# Mutating a nanobody against a Pirellulaceae cation transporter

The surface this nanobody covers is the edge of a target β-strand and the face of a neighbouring helix, a patch that mixes hydrophobic and charged side chains. The target is a cation transporter from Pirellulaceae, possibly a single domain of it.

Target sequence: MSTIVKRTSYVSISAALLIALLASSQSHAETKSRVTTTITVGEMCGGCVKQIIARFDKVKEVAKIHCDIQTKSVVLYPAKNIRLSPAKLWETMESIGKHPLKLVGPDGTFTSKPKKN

Starting nanobody: QVQLQESGGGLVQAGGSLRLSCAASGGTFNIATMGWFRQAPGKEREFVAASRWYDDSTYYADSVRGRFTISRDNAKNTVYLEMNSLKPEDTAVYYCAASLGVVYSVSRPDSYDFWGQGTQVTVSS

A model of the two together, with the target as the first chain:
Amino acid sequence: MSTIVKRTSYVSISAALLIALLASSQSHAETKSRVTTTITVGEMCGGCVKQIIARFDKVKEVAKIHCDIQTKSVVLYPAKNIRLSPAKLWETMESIGKHPLKLVGPDGTFTSKPKKN
Amino acid sequence: QVQLQESGGGLVQAGGSLRLSCAASGGTFNIATMGWFRQAPGKEREFVAASRWYDDSTYYADSVRGRFTISRDNAKNTVYLEMNSLKPEDTAVYYCAASLGVVYSVSRPDSYDFWGQGTQVTVSS
Repeated sequence: MSTIVKRTSYVSISAALLIALLASSQSHAETKSRVTTTITVGEMCGGCVKQIIARFDKVKEVAKIHCDIQTKSVVLYPAKNIRLSPAKLWETMESIGKHPLKLVGPDGTFTSKPKKN
Repeated sequence: QVQLQESGGGLVQAGGSLRLSCAASGGTFNIATMGWFRQAPGKEREFVAASRWYDDSTYYADSVRGRFTISRDNAKNTVYLEMNSLKPEDTAVYYCAASLGVVYSVSRPDSYDFWGQGTQVTVSS
């Protein structure tokens, strides 16, 4: 009588699954999310807010602005397909006498005037 | 969280008038910009009018300038759209929109943070 030794092969799909997961992690789209820049200042009052809003009304790259007196912050929303320049935003605040303490945006966090590039 | 409720829509004959209202409630936030958009069947949502509260400026799409008037009541956080000389082309769902920030690009829907559910305006010939 013969004893049959049976070999069972398993198809390993681990590598294929890992590749598919990495590929499908996809992405998309991010789309359209507009990344903001936040500038913190040492002093923020109602008059400060009016000056800041009026100044950025002349900056076409900025689509919307939100100032918060309690957190002493200015949130700048870019126009479509625009990436705001940290150096230009910092200079804009300085031009009205508002010296930034901190700027946080897609190019990083700055605690002193960013360099132009 | 800010909630917006439109009212005043309905059926009207061409040449007629309607007044839409949009009341904001539900928050301690200060609204800085309110606007109206509309969407007709099969079309993209389009800008109609906006009011920026910090300087009282108003803005209108060319298709409604001279016929529609946006106004507001600061004490009630309410914006109005008075629509005169209505045409069949004005038939749409009208949406109120609001932002806590000052919107410079008023015609862009993605600049507004809060939206109402809309009110239907139908202008028959």

Nothing here is measured: the structures are predictions, and each mutation's effect is inferred from how the modelled interface scores. Numbering runs sequentially along each chain, without an antibody scheme.

At the start, the binder's CDR3 pairs backbone to backbone with the target strand at A63 and I65, while CDR2 meets the helix at I53 and D57. Each candidate is made from, and compared with, the best design so far, called the reference.

## Candidate 1: V102F, Y104A, R108G

All three positions are in CDR3. V102 rests on target I53 and pairs with the I65 backbone. Y104 lies between helix and strand, against target F56, D57 and V62 to I65, hydrogen bonding to the I53 and A63 backbones. R108 touches target K80 and sits near the like-charged R34.

The candidate scores far below the reference and has no reliable pose. Losing the ring at 104 probably leaves a hollow, though the three effects cannot be separated.

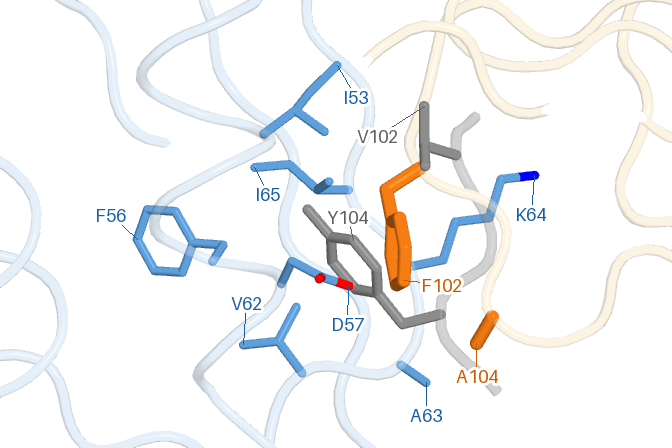
Y104A and V102F beside target I53, F56, D57 and V62 to I65, with old side chains gray, new ones orange and target residues blue. In every panel, a dashed line is a polar contact in that particular model; only those that persist from model to model count as bonds in the text.

## Candidate 2: R52T, G101L, Y104F

In CDR2, R52 forms a salt bridge with target D57. G101 grazes target K64 to H66, and Y104 sits between helix and strand.

The modelled interaction gets much weaker, and the binder cannot be placed with confidence. Threonine cannot replace the salt bridge, which is one possible cause among three simultaneous changes.

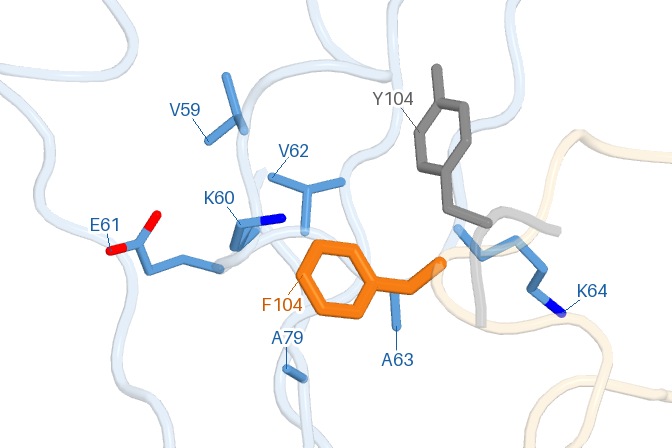
Y104F, with the variant laid onto the earlier pose, near target V59 to K64 and A79.

## Candidate 3: S111G

S111, in CDR3, hydrogen bonds to target K64 through its backbone.

This mutation is predicted to be helpful. Glycine keeps the bond, which needs no side chain. The contacts do not explain the gain, although glycine may let the loop bend more comfortably. S111G enters the reference.

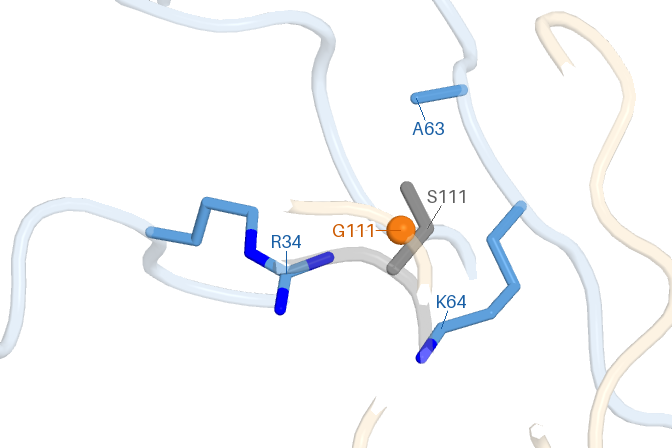
S111G with target R34, A63 and K64.

## Candidate 4: S99A

S99, early in CDR3, makes a hydrogen bond to target K64.

The candidate is inferior by the score. Alanine has no hydroxyl and only brushes K64, and binder Y104 also loses its contact with that lysine. The serine probably helps hold loop and lysine together, and it stays.

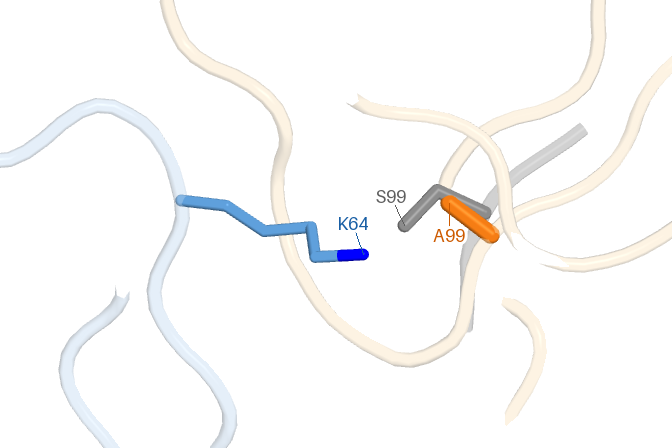
S99A next to target K64.

## Candidate 5: G101Y, D113Y

G101 has only slight contact with target K64, I65 and H66. D113, late in CDR3, forms a salt bridge with K64.

The pair is predicted to be very harmful, and no dependable pose emerges. Two large rings arrive near K64 as its charge partner disappears, which this version of the binder may be unable to accommodate.

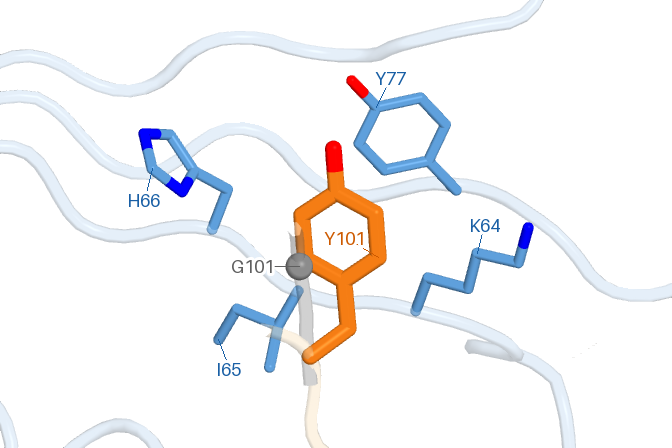
G101Y with target K64, I65, H66 and Y77.

## Candidate 6: L100M, Y104F, D113Y

CDR3 residue L100 skims target H66. Y104 hydrogen bonds to the target I53 backbone, and D113 pairs with K64.

By the score this candidate is far inferior, and its placement is uncertain. It gives up both the tyrosine hydroxyl and the salt bridge, perhaps with nothing to compensate.

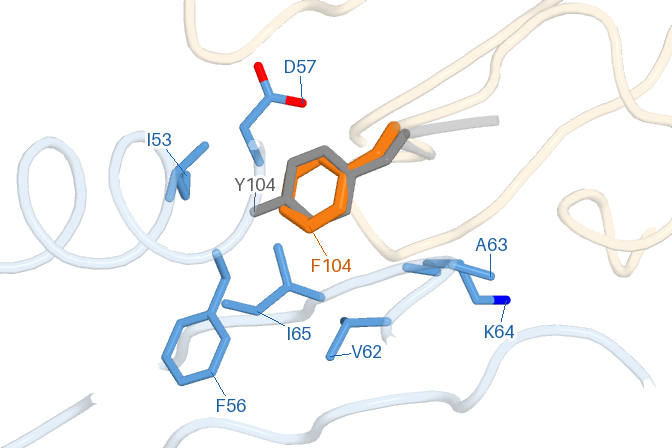
Y104F among target I53, F56, D57 and V62 to I65.

## Candidate 7: R52H, D113Y

R52 and D113 form salt bridges with target D57 on the helix and K64 on the strand, respectively.

The modelled interaction weakens sharply, leaving no trustworthy pose. Histidine is shorter than arginine and mostly neutral, and tyrosine is uncharged, so both charge pairs are presumably lost.

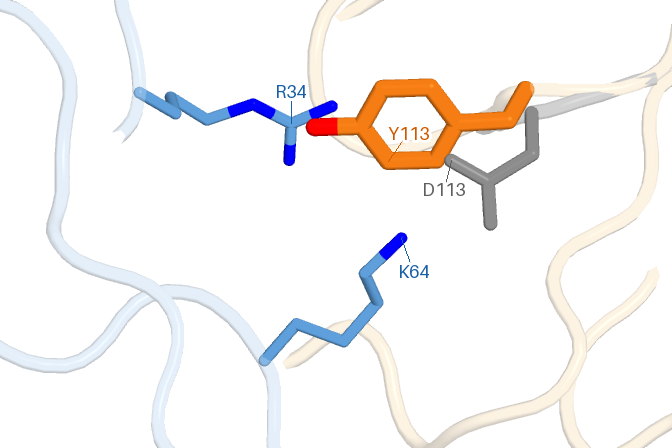
D113Y, with the variant laid onto the earlier pose, near target R34 and K64.

## Candidate 8: Y104W

Y104 fills the groove lined by target I53, F56, D57 and V62 to I65.

Tryptophan scores far below the reference, with no convincing pose. Since this is the only change, being aromatic is evidently not enough. The fused rings are probably too bulky for the groove.

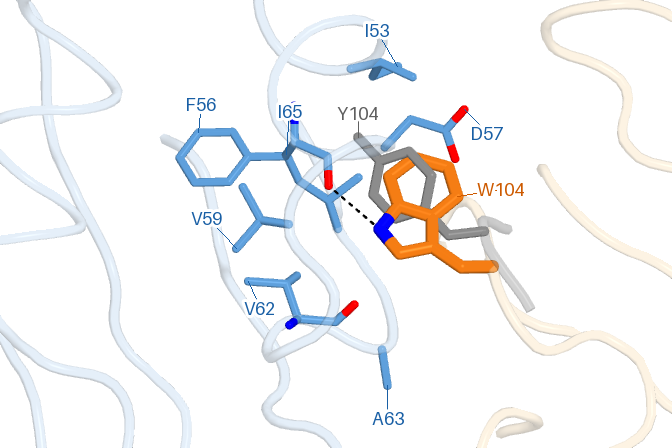
Y104W with target I53, F56, D57, V59, V62, A63 and I65.

## Candidate 9: Y54W

The binder's Y54, in CDR2, leans against I53 on the target helix.

The mutation is predicted to do substantial harm. Tryptophan still touches I53 and also reaches target A54, so the contacts do not account for the drop. Its bulk may disturb how CDR2 sits on the helix.

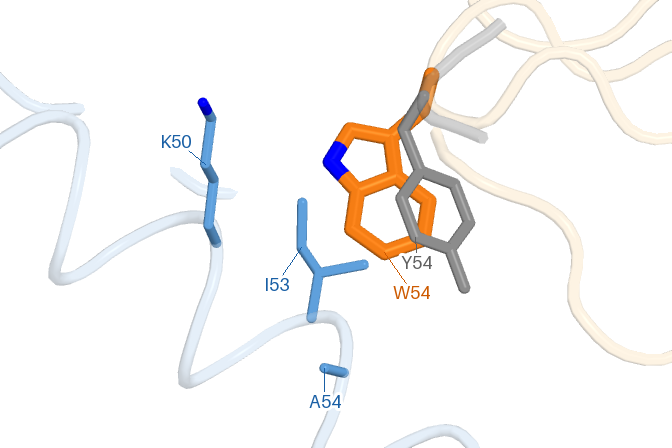
Y54W near target K50, I53 and A54, with the old binder laid onto the new pose.

## Candidate 10: V102I

V102 touches target I53 with its side chain and pairs with I65 through its backbone.

Isoleucine scores below the reference. Both interactions persist, so no lost contact explains the result. The space may simply suit the smaller valine, which is kept.

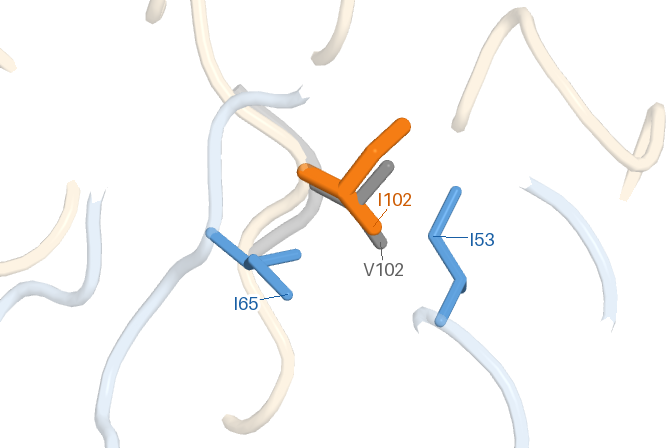
V102I beside target I53 and I65.

## Candidate 11: Y54D, L100M

Binder Y54 rests on target I53, while L100 makes glancing contact with target H66.

The modelled interaction gets stronger. D54 still meets I53 and M100 still only skims H66, leaving the gain unexplained. A smaller residue at 54 would fit with the poor showing of tryptophan, but neither mutation can be credited alone. Both join S111G in the reference.

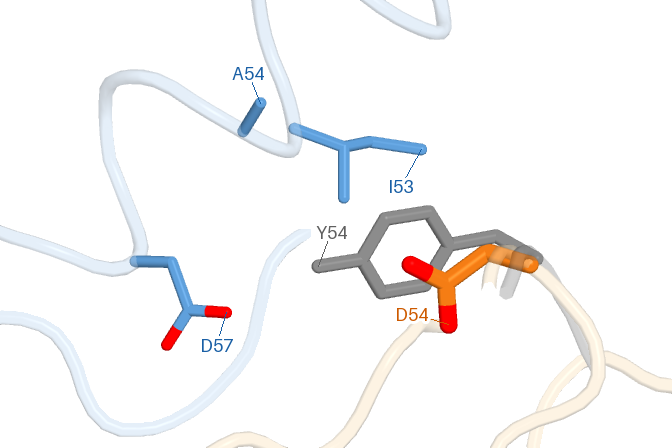
Y54D with target I53, A54 and D57.

## Candidate 12: G101Y, Y104F, D113Y

G101 lightly touches target I65 and H66. Y104 occupies the groove and bonds to the target I53 backbone, and D113 holds its salt bridge with K64.

This combination is superior by the score, and all three mutations are carried forward. The pose shifts. Y101 spreads across target K64 to H66, the strand residues V75 and Y77, and E30 and T31 on another helix. F104 loses the bond to I53 but keeps the groove contacts and the backbone pairing with A63. Y113 lies against E30. Binder S99 switches its hydrogen bond from K64 to E30, and the M100 backbone gains bonds to E30 and H66.

The broader interface plausibly outweighs the lost polar contacts. Each of these mutations has already appeared in a much poorer candidate, so context seems decisive. Relative to candidate 5, the differences are Y104F, Y54D and L100M, and any of them might enable the new arrangement.

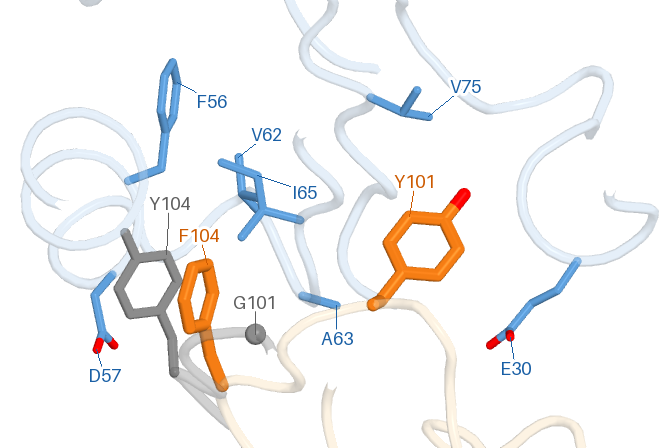
Y104F and G101Y with target E30, F56, D57, V62, A63, I65 and V75.

## Candidate 13: F104Q

F104 nestles against target I53, F56, D57 and V62 to I65, its backbone paired with A63.

Glutamine is predicted to be severely harmful, and the pose becomes unreliable. A flexible polar side chain probably cannot fill this largely hydrophobic groove as a flat ring does.

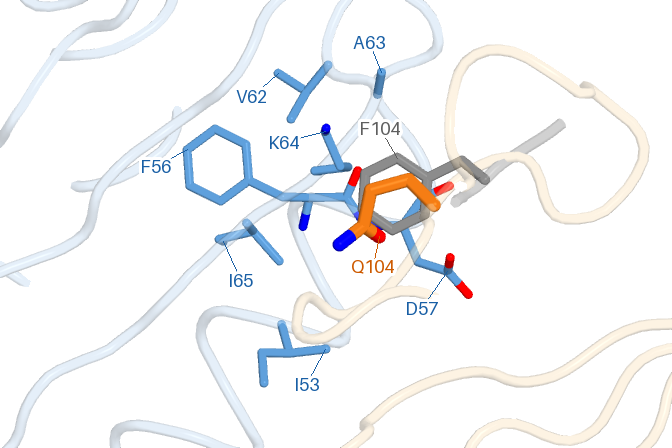
F104Q among target I53, F56, D57 and V62 to I65.

## Candidate 14: R52M, Y113G

R52 still forms its salt bridge with target D57, and Y113 contacts target E30.

The candidate falls far below the reference, without a credible pose. Methionine offers length without charge, and glycine removes the ring beside E30. Either loss could be responsible.

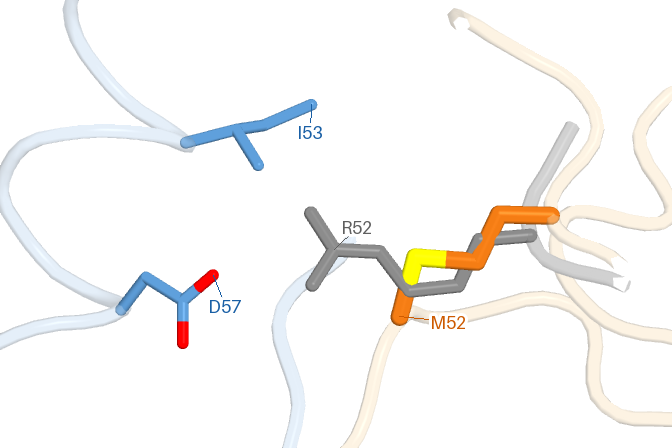
R52M, with the variant laid onto the earlier pose, near target I53 and D57.

## Candidate 15: R52K, F114Y

R52 pairs with target D57, while F114, at the end of CDR3, just reaches target E30.

The modelled interaction becomes far weaker, and the binder's position is unresolved. Lysine keeps the charge but may lack the reach and hydrogen-bonding geometry of arginine. The added hydroxyl at 114 could also be to blame.

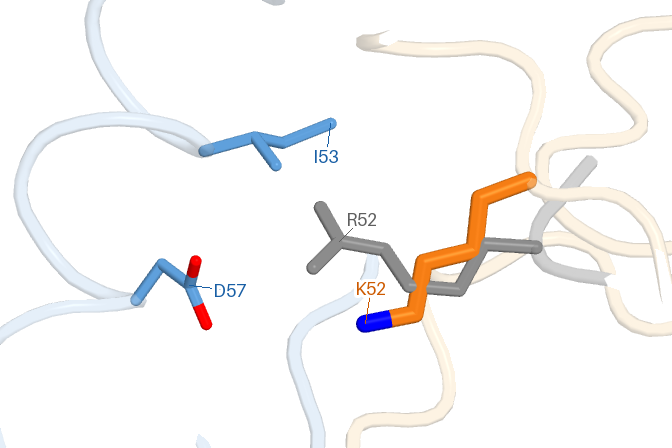
R52K with target I53 and D57.

## Candidate 16: S99Y

In the current pose, S99 hydrogen bonds to target E30.

Tyrosine is far inferior by the score and yields no reliable pose. Its hydroxyl sits at the end of a ring that probably crowds the site. With the earlier alanine result, this suggests a need for a side chain both small and polar.

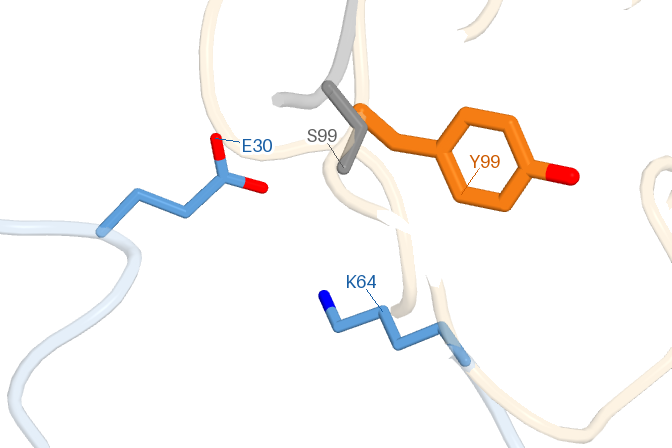
S99Y, with the variant laid onto the earlier pose, near target E30 and K64.

## What the predictions favor against this target

The best design is candidate 12, which carries Y54D, L100M, G101Y, Y104F, S111G and D113Y. It scores far above the starting nanobody, and its interface is confidently predicted.

Final sequence: QVQLQESGGGLVQAGGSLRLSCAASGGTFNIATMGWFRQAPGKEREFVAASRWDDDSTYYADSVRGRFTISRDNAKNTVYLEMNSLKPEDTAVYYCAASMYVVFSVSRPDGYYFWGQGTQVTVSS

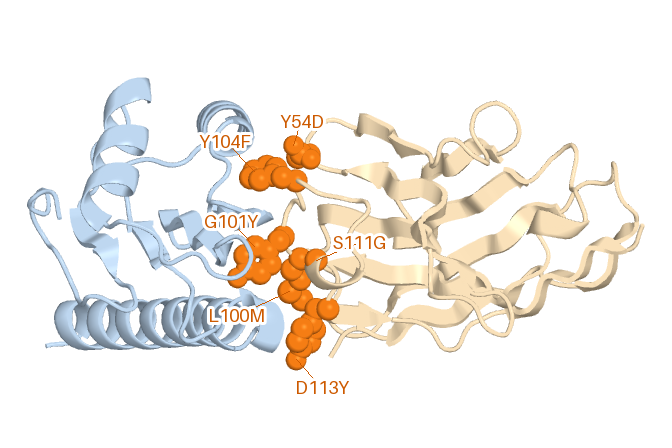
The whole final complex, with the target pale blue, the binder pale orange and side chains that differ from the start as orange spheres.

The predictions favor a CDR3 that pairs with the target strand at A63 and I65 and places a single aromatic ring, from position 104, in the groove beside the helix. Phenylalanine and tyrosine each serve in their own context, whereas tryptophan and glutamine fare badly. Valine is preferred to isoleucine at binder 102, and glycine to serine at 111.

Toward target E30, the favored arrangement combines a small hydrogen-bonding serine at 99, backbone bonds from M100, and tyrosines at 101 and 113. These tyrosines are supported only as part of the full combination.

On the helix holding I53 and D57, the best design presents aspartate at binder 54 and arginine at 52. Every candidate lacking that arginine scores far lower, although each also carries another mutation.

The predictions argue against extra bulk at binder 54, 99, 102 and 104, and against dropping the hydroxyl at 99. They also caution against dismissing a mutation because of one poor combination.